# A minibinder against a VOC family protein from Actinomycetota

Target sequence: MGVHHIALATADLDRTDSFYTEAMGFELVKCVTALTPEGGWAKHVFYRNPDITEGAPGMIAFWDLHGDYPVPTNGMSRSVGLPEWVNHLAFHATSAEDLQRRRSRWTDLGLEVFEINHGFCRSVYTHDPNGTLVEWCCDLRELDDDDRIEALKAISDPAPALEEPPSDVQHFPADPTRQPEWALHPD

Starting binder sequence: MKITLEQLENALLQLGASGGIDPFEVAPIIRTVVKPGKASEEAIREVRRAAIALLEERRRAFEEATPGLPEDSKAKYRELFEIALKALRQ

Backbone model:
Amino acid sequence: MGVHHIALATADLDRTDSFYTEAMGFELVKCVTALTPEGGWAKHVFYRNPDITEGAPGMIAFWDLHGDYPVPTNGMSRSVGLPEWVNHLAFHATSAEDLQRRRSRWTDLGLEVFEINHGFCRSVYTHDPNGTLVEWCCDLRELDDDDRIEALKAISDPAPALEEPPSDVQHFPADPTRQPEWALHPD
Amino acid sequence: MKITLEQLENALLQLGASGGIDPFEVAPIIRTVVKPGKASEEAIREVRRAAIALLEERRRAFEEATPGLPEDSKAKYRELFEIALKALRQ
Repeated sequence: MGVHHIALATADLDRTDSFYTEAMGFELVKCVTALTPEGGWAKHVFYRNPDITEGAPGMIAFWDLHGDYPVPTNGMSRSVGLPEWVNHLAFHATSAEDLQRRRSRWTDLGLEVFEINHGFCRSVYTHDPNGTLVEWCCDLRELDDDDRIEALKAISDPAPALEEPPSDVQHFPADPTRQPEWALHPD
Repeated sequence: MKITLEQLENALLQLGASGGIDPFEVAPIIRTVVKPGKASEEAIREVRRAAIALLEERRRAFEEATPGLPEDSKAKYRELFEIALKALRQ
């Protein structure tokens, strides 16, 4: 299944552009400029992972709104009253080696990173400048019929057994001395 | 028996990865209590005290949110909360 794009708001287009190009390695591939029906105007930017050359690679997009708009709240989760970790974007890492490269790119930039082995997949996490949790995720095994059977059972179960916490969790602390200016938060 | 800082770190990370606590509340505890660097003793004590309060609240919230869930599936979470709290209180 291919998602053509996801579009979110940003309060800081310059920092967002830097994160998605420098930290994610994406390309800016389109910027639409238009009037908005509320009497303002906007930039609508689109980014794509150039390393995905087959299939439907999808894009992440942002609205930079100008006019009488509330300032966008932080991230996909806090904007709807949920904790920061709930709503997130997981981008496909094509292999364990690719995941390691993506992690290293983030840690070289001094970004705070968590790495978790979820069993069926391995993930690395950081935040974008909008406060949205972003992830690279690599499959460790294929999902099978047993996974589907358990999912069908669990979705209907009002009191399911909790999975055990992952035991393989790594933390890479932020290093502000390595961070470019766009990664530093104004205090 | 003494709980090591490595055991504290692992318990905090596992709780963060599983929703026992917010993973982004884990990082400040690790930065100041587990790997304090040049943090002052006062700063370490302050973060330690705040971490104890946070973990006590999150343990209570976990129990309040899961009263009908199978008890055996909660055992590892309880163990991790206890390890972390015991280490912080040492």

Every structure and every effect on binding described here was predicted by computation, not measured.

## Helix 2 and its neighbors at the target's strands

The first trial put isoleucine in place of the binder's Phe24, which lay against the target's Phe114, His127 and Leu133. Predicted binding was about the same as for the parent (the best design so far), so phenylalanine stayed. Isoleucine only grazed the target's Arg78 and Glu84, and the salt bridge from binder Arg31 to target Glu112 disappeared. The contacts do not explain why these losses cost so little.

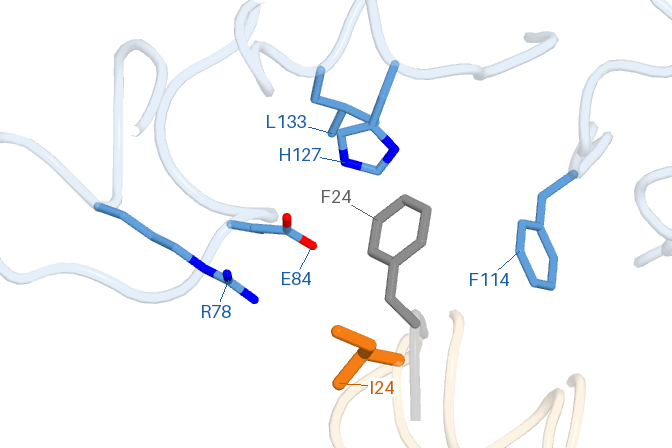
Isoleucine in place of Phe24 near target Arg78, Glu84, Phe114, His127 and Leu133, with the old side chain gray, the new one orange and the target's residues blue. These views use one predicted model apiece and draw its polar contacts as dashes; the discussion ignores those that don't recur across predictions.

The next trial combined serine in place of Ala17, glutamate in place of Asp22 and aspartate in place of Ser73. Ala17 had touched the target's Ile116, Pro166 and Val169, and Asp22 its Trp85, while Ser73 met its Ala161 and Leu162 and hydrogen-bonded to the Leu162 backbone. The variant was predicted to bind far worse and was dropped. It could not be placed reliably on the target. Added polarity or charge at closely packed sites may have been responsible, but no single change can be blamed.

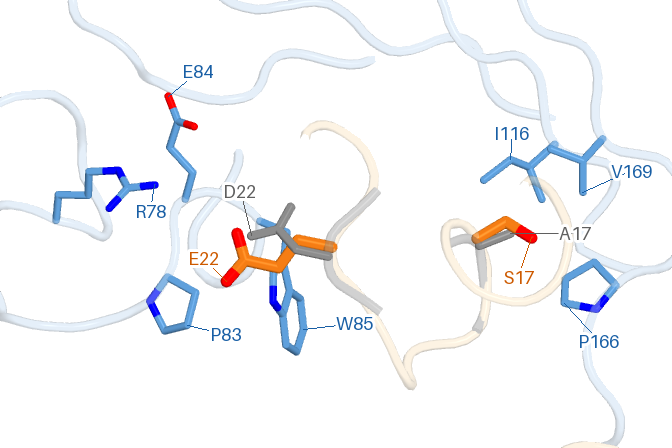
Glutamate in place of Asp22 and serine in place of Ala17, laid onto the parent's pose near target Trp85, Ile116, Pro166 and Val169.

## The target's proline-rich loop and the binder's helices

Histidine was tried in place of Leu69, a binder loop residue resting on the target's Ala159 and Leu162. The change was predicted to improve binding and was carried forward. His69 touched the target's Ala159 and Pro160 and hydrogen-bonded to the Pro160 backbone, although binder Phe62 lost contact with target Leu162. The gain plausibly came from offering a donor to a backbone carbonyl, which leucine's side chain cannot do.

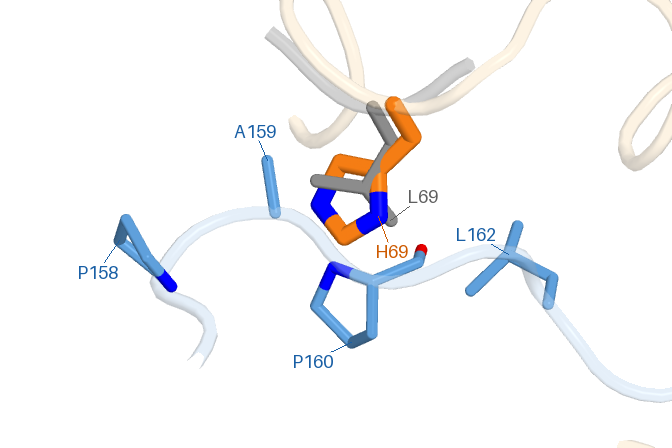
Histidine in place of Leu69, beside target Ala159, Pro160 and Leu162.

Arginine in place of Leu13, leucine in place of Phe24 and glycine in place of Ser73 were tested together. In this parent, Leu13 contacted the target's Phe114, Val169 and His171, Phe24 its Glu84, Trp85, His127 and Leu133, and Ser73 its Ala161 and Leu162. This set came out far behind in the prediction and was discarded. No trustworthy bound arrangement emerged. Charge on a largely nonpolar patch and loss of the serine hydroxyl were both possible causes.

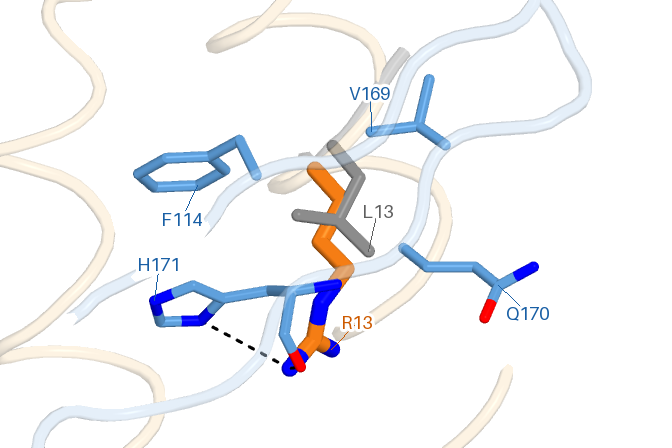
Arginine in place of Leu13, with target Phe114, Val169, Gln170 and His171.

Aspartate in place of Glu82 shortened a side chain on the binder's helix 4 that had no lasting target contact. Computed binding hardly moved, and the parent stood. Aspartate kept the charge and also stayed clear of the target, which probably explained the indifference.

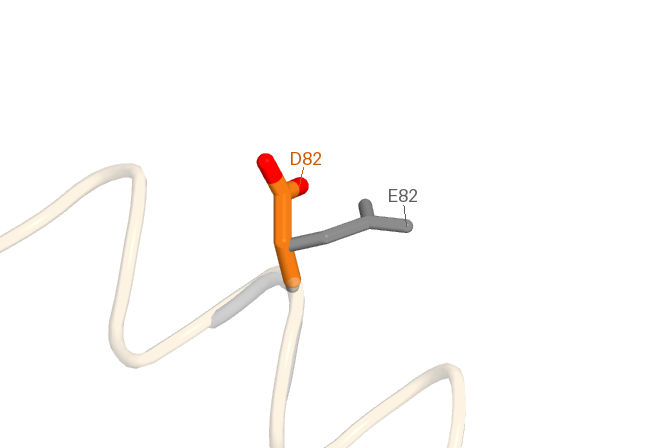
Aspartate in place of Glu82, with no target residue close enough to draw.

## Around target Trp85 and Phe114

Isoleucine went in place of Pro23, which sat at the start of the binder's helix 2 against the target's Trp85. The variant was predicted to bind better and became the parent. Ile23 lay against the target's Phe114 instead, suggesting that a larger aliphatic side chain could reach useful aromatic surface that proline's compact ring missed.

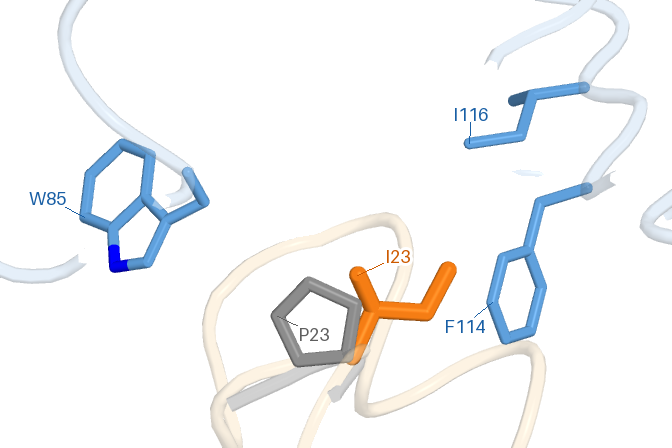
Isoleucine in place of Pro23, among target Trp85, Phe114 and Ile116.

Histidine in place of Gly19 added a ring to a binder loop position with no persistent target contact. The prediction was essentially level, and the change was not adopted at this point. His19 reached the target's Trp85, and binder Phe62 regained target Leu162, but those contacts were evidently not enough.

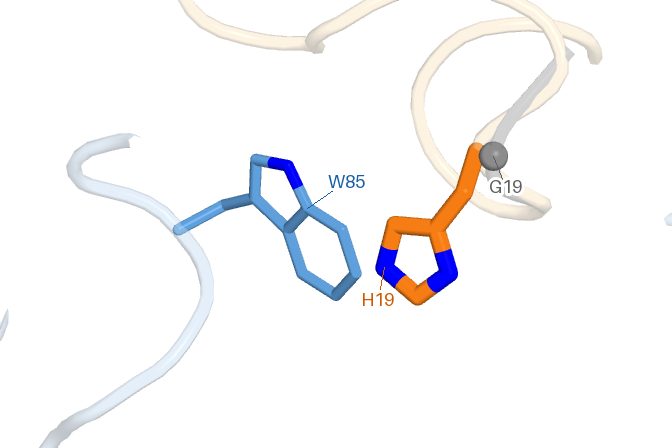
Histidine in place of Gly19, next to target Trp85.

## Helix 1 and the target's Val169 strand

Tryptophan was tested in place of the binder's Leu13, then nestled against the target's Phe114, Val169, Gln170 and His171. It was predicted to impair binding, so leucine remained. Trp13 lost Gln170 while keeping the other partners. Its broad, rigid ring probably fitted this site less well than leucine did.

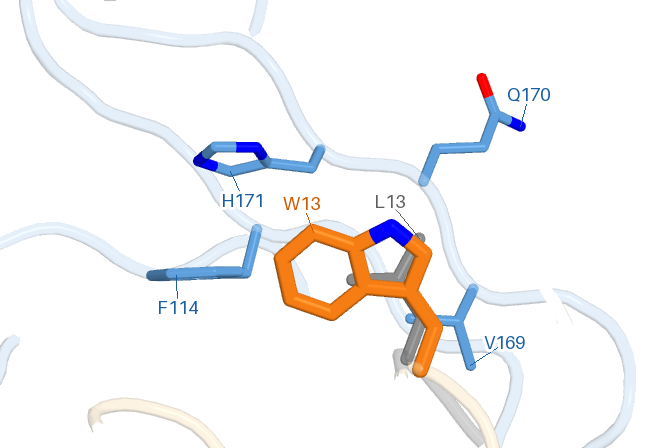
Tryptophan in place of Leu13, against target Phe114, Val169, Gln170 and His171.

Glutamate in place of Gln7 introduced a charge on the binder's helix 1, at a position with no regular target partner. It made no appreciable difference to predicted binding and was left out. Glu7 likewise stayed off the interface, where its charge presumably mattered little.

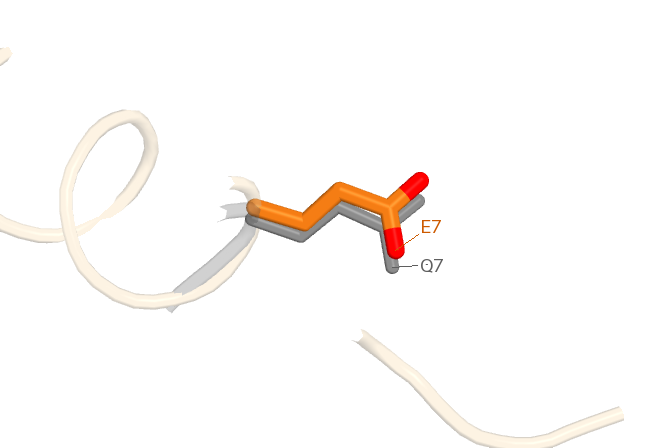
Glutamate in place of Gln7, with no target residue within drawing range.

Another trial joined histidine in place of Leu13, tyrosine in place of Arg31 and threonine in place of Ser73. Leu13 held the same strand contacts, Arg31 paired with the target's Glu112, and Ser73 met its Ala161 and Leu162. The combination was computed to be strongly unfavorable and was set aside. His13 kept only the target's Val169 and His171. Tyr31 exchanged the salt bridge for a hydrogen bond to target His171 and contact with Pro173, while Thr73 preserved serine's interactions. Losing leucine's cover of target Phe114 was a plausible cause, though it was not isolated.

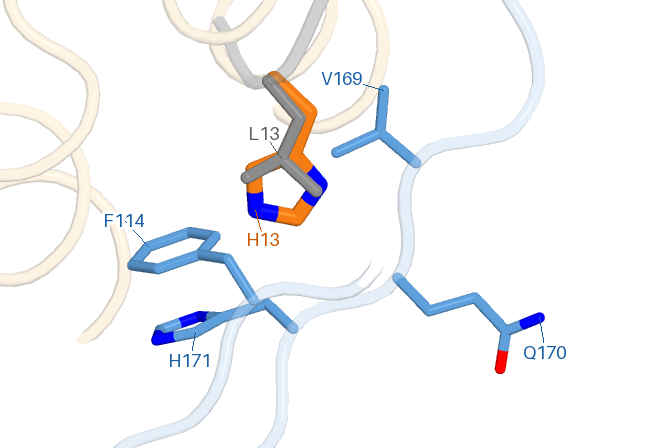
Histidine in place of Leu13, near target Phe114, Val169, Gln170 and His171.

Alanine in place of Leu13 was then combined with glutamine in place of Ala27 and phenylalanine in place of His69. Leu13 covered the strands as before, Ala27 brushed the target's Glu112, Phe114 and His171, and His69 bonded to its Pro160 backbone. Binding was predicted to be much worse, and none of these changes was kept. Ala13 reached only target Val169, and Phe69 touched the target loop without a hydrogen bond. Gln27 leaned on target Phe114 and bonded to His171, and binder Phe62 met target Leu162, but these additions apparently could not offset the losses.

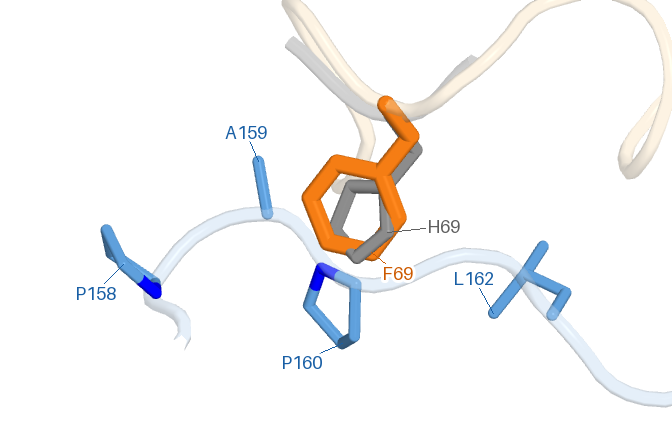
Phenylalanine in place of His69, beside target Ala159, Pro160 and Leu162.

## The binder's loops

Asparagine was tried in place of the binder's His69, which touched the target's Ala159 and Pro160 and bonded to the latter's backbone. The two were predicted to bind about equally, and histidine stayed. Asn69 rested on target Ala159 and Leu162 and kept the bond to Pro160, supporting the inference that the donor mattered more than the ring.

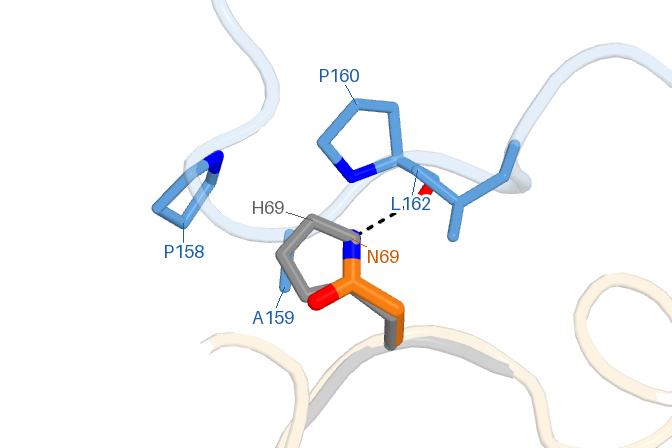
Asparagine in place of His69, alongside target Pro158, Ala159, Pro160 and Leu162.

Isoleucine in place of Gly68 enlarged a binder loop residue that only skimmed the target's Ala159. The change came out behind in the prediction and was dropped. Ile68 pressed on Ala159 and binder His69 gained target Leu162, but the His69 hydrogen bond and the binder's Arg31 salt bridge were lost. A branched residue may have disturbed a turn that needed glycine's backbone freedom.

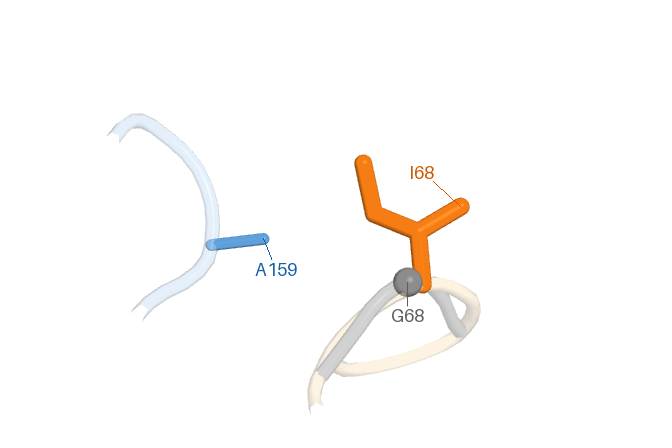
Isoleucine in place of Gly68, by target Ala159.

Histidine in place of Gly19 returned, now with alanine in place of Gly20 and alanine in place of Val47 on helix 3. None of the old binder residues had a stable target contact. Together the changes were computed to be favorable, and all were carried forward. His19 met the target's Trp85, and binder Phe62 and His69 gained target Leu162, while neither alanine engaged the target. Since histidine alone had been neutral, one or both alanines probably contributed, perhaps by stiffening the loop or adjusting the fold.

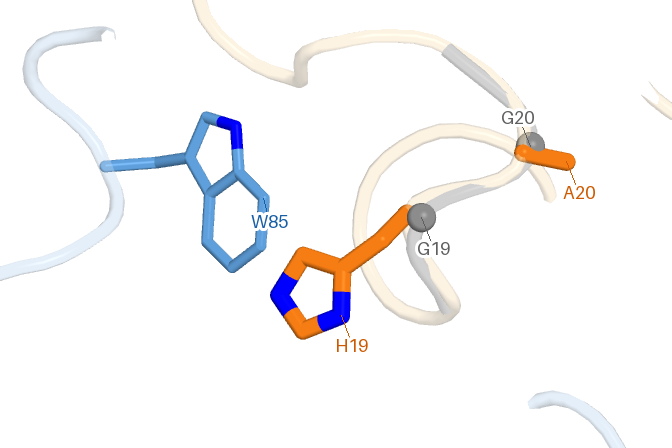
Histidine in place of Gly19 and alanine in place of Gly20, near target Trp85.

The following trial used glycine in place of His19, proline in place of Ile23 and threonine in place of His69. The old residues touched, respectively, the target's Trp85, its Phe114, and its Ala159, Pro160 and Leu162. The variant was predicted to bind worse, leaving the parent unchanged. Gly19 lost contact, Pro23 returned to target Trp85, and Thr69 kept only target Leu162, with no hydrogen bond. Binder Pro70 and Lys76 also lost target Pro160 and Glu164. The result agreed with the earlier single changes at 23 and 69, though the cost could not be apportioned.

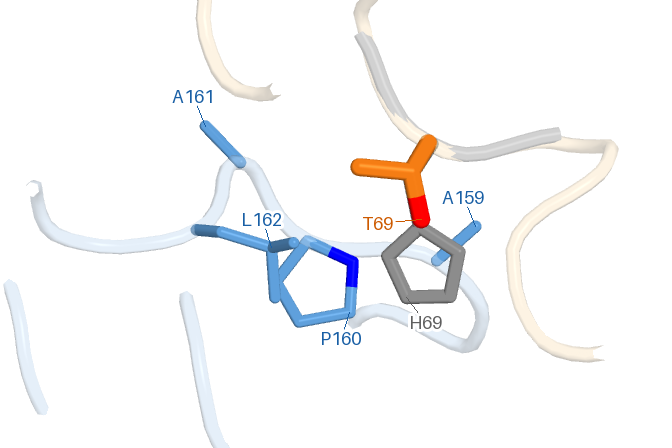
Threonine in place of His69, along target Ala159, Pro160, Ala161 and Leu162.

## Target Pro160 to Leu162, and Phe114

Asparagine was put in place of Ser73 on the binder's helix 4, where serine fitted against the target's Ala161 and Leu162 and bonded to the Leu162 backbone. This was predicted to impair binding, and serine was retained. Asn73 kept the bond but no longer packed against Leu162, and binder Phe62, Pro70 and Lys76 lost target Leu162, Pro160 and Glu164, respectively. The longer side chain probably held the surfaces apart.

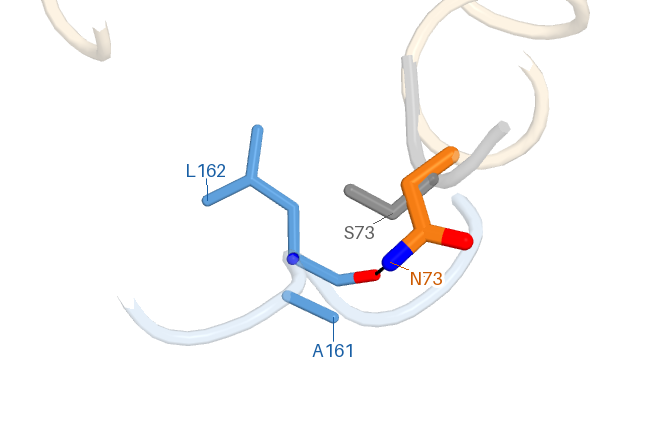
Asparagine in place of Ser73, facing target Ala161 and Leu162.

Valine went in place of the binder's Pro70, which lay on the target's Pro160 and Ala161. The parent stayed, as the change was computed to be unfavorable. Val70 touched only Ala161. Proline likely supplied both a fit against the target's proline ring and rigidity in the binder loop.

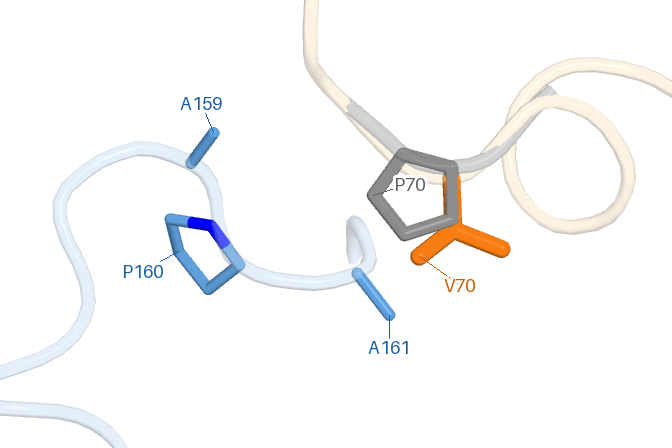
Valine in place of Pro70, near target Ala159, Pro160 and Ala161.

Leucine in place of Ile23 altered the branching of a binder side chain that sat on the target's Phe114. Predicted binding was much the same, and isoleucine was kept. Leu23 also met Phe114, as did binder Ala27, suggesting that nonpolar reach counted for more than exact shape.

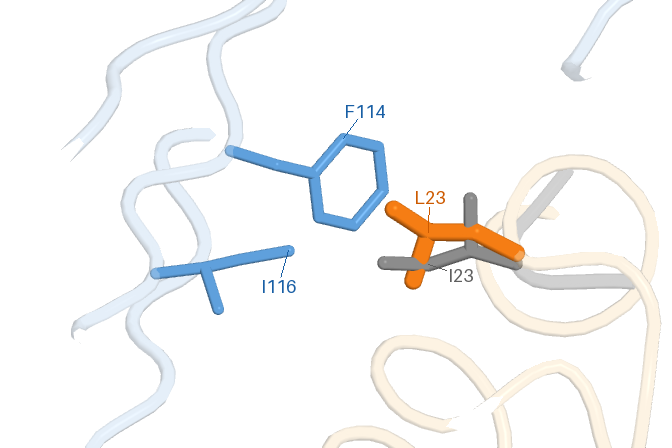
Leucine in place of Ile23, beside target Phe114 and Ile116.

## The interface as a whole

The best design carried His19, Ala20, Ile23, Ala47 and His69. It was predicted to bind far better than the starting binder, with a confidently modelled interface.

Final binder sequence: MKITLEQLENALLQLGASHAIDIFEVAPIIRTVVKPGKASEEAIREARRAAIALLEERRRAFEEATPGHPEDSKAKYRELFEIALKALRQ

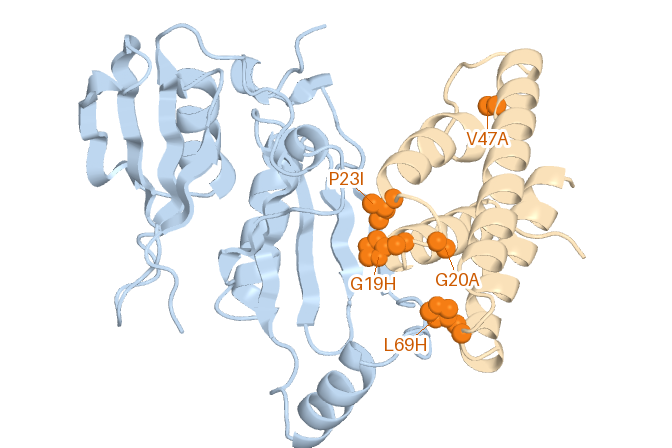
The whole final complex, with the target pale blue, the binder pale orange and side chains that differ from the start as orange spheres.

On the target's strands, the predictions favored medium-sized nonpolar side chains: leucine at binder position 13 against target Phe114 and Val169, and isoleucine or leucine at 23 against Phe114. Binder Ala17, Phe24 and His19 extended this face, though isoleucine was tolerated at 24 and His19 came out ahead only alongside Ala20 and Ala47.

Along the target's Ala159 to Pro165 loop, the predictions favored a close fit with hydrogen bonds to the backbone. That meant histidine or asparagine at binder position 69, proline at 70 and a small serine at 73. Binder Tyr77, which bonded to the target's Glu163 backbone, and Leu80, on target Pro165, also contributed contacts but were never varied.

The predictions argued against tryptophan at binder position 13, isoleucine at 68, valine at 70 and asparagine at 73. Small, polar or charged residues at 13 also looked risky, though they were tested only in combinations. Added contacts did not by themselves improve predicted binding, and the modest changes at the remote positions 7 and 82 made no real difference.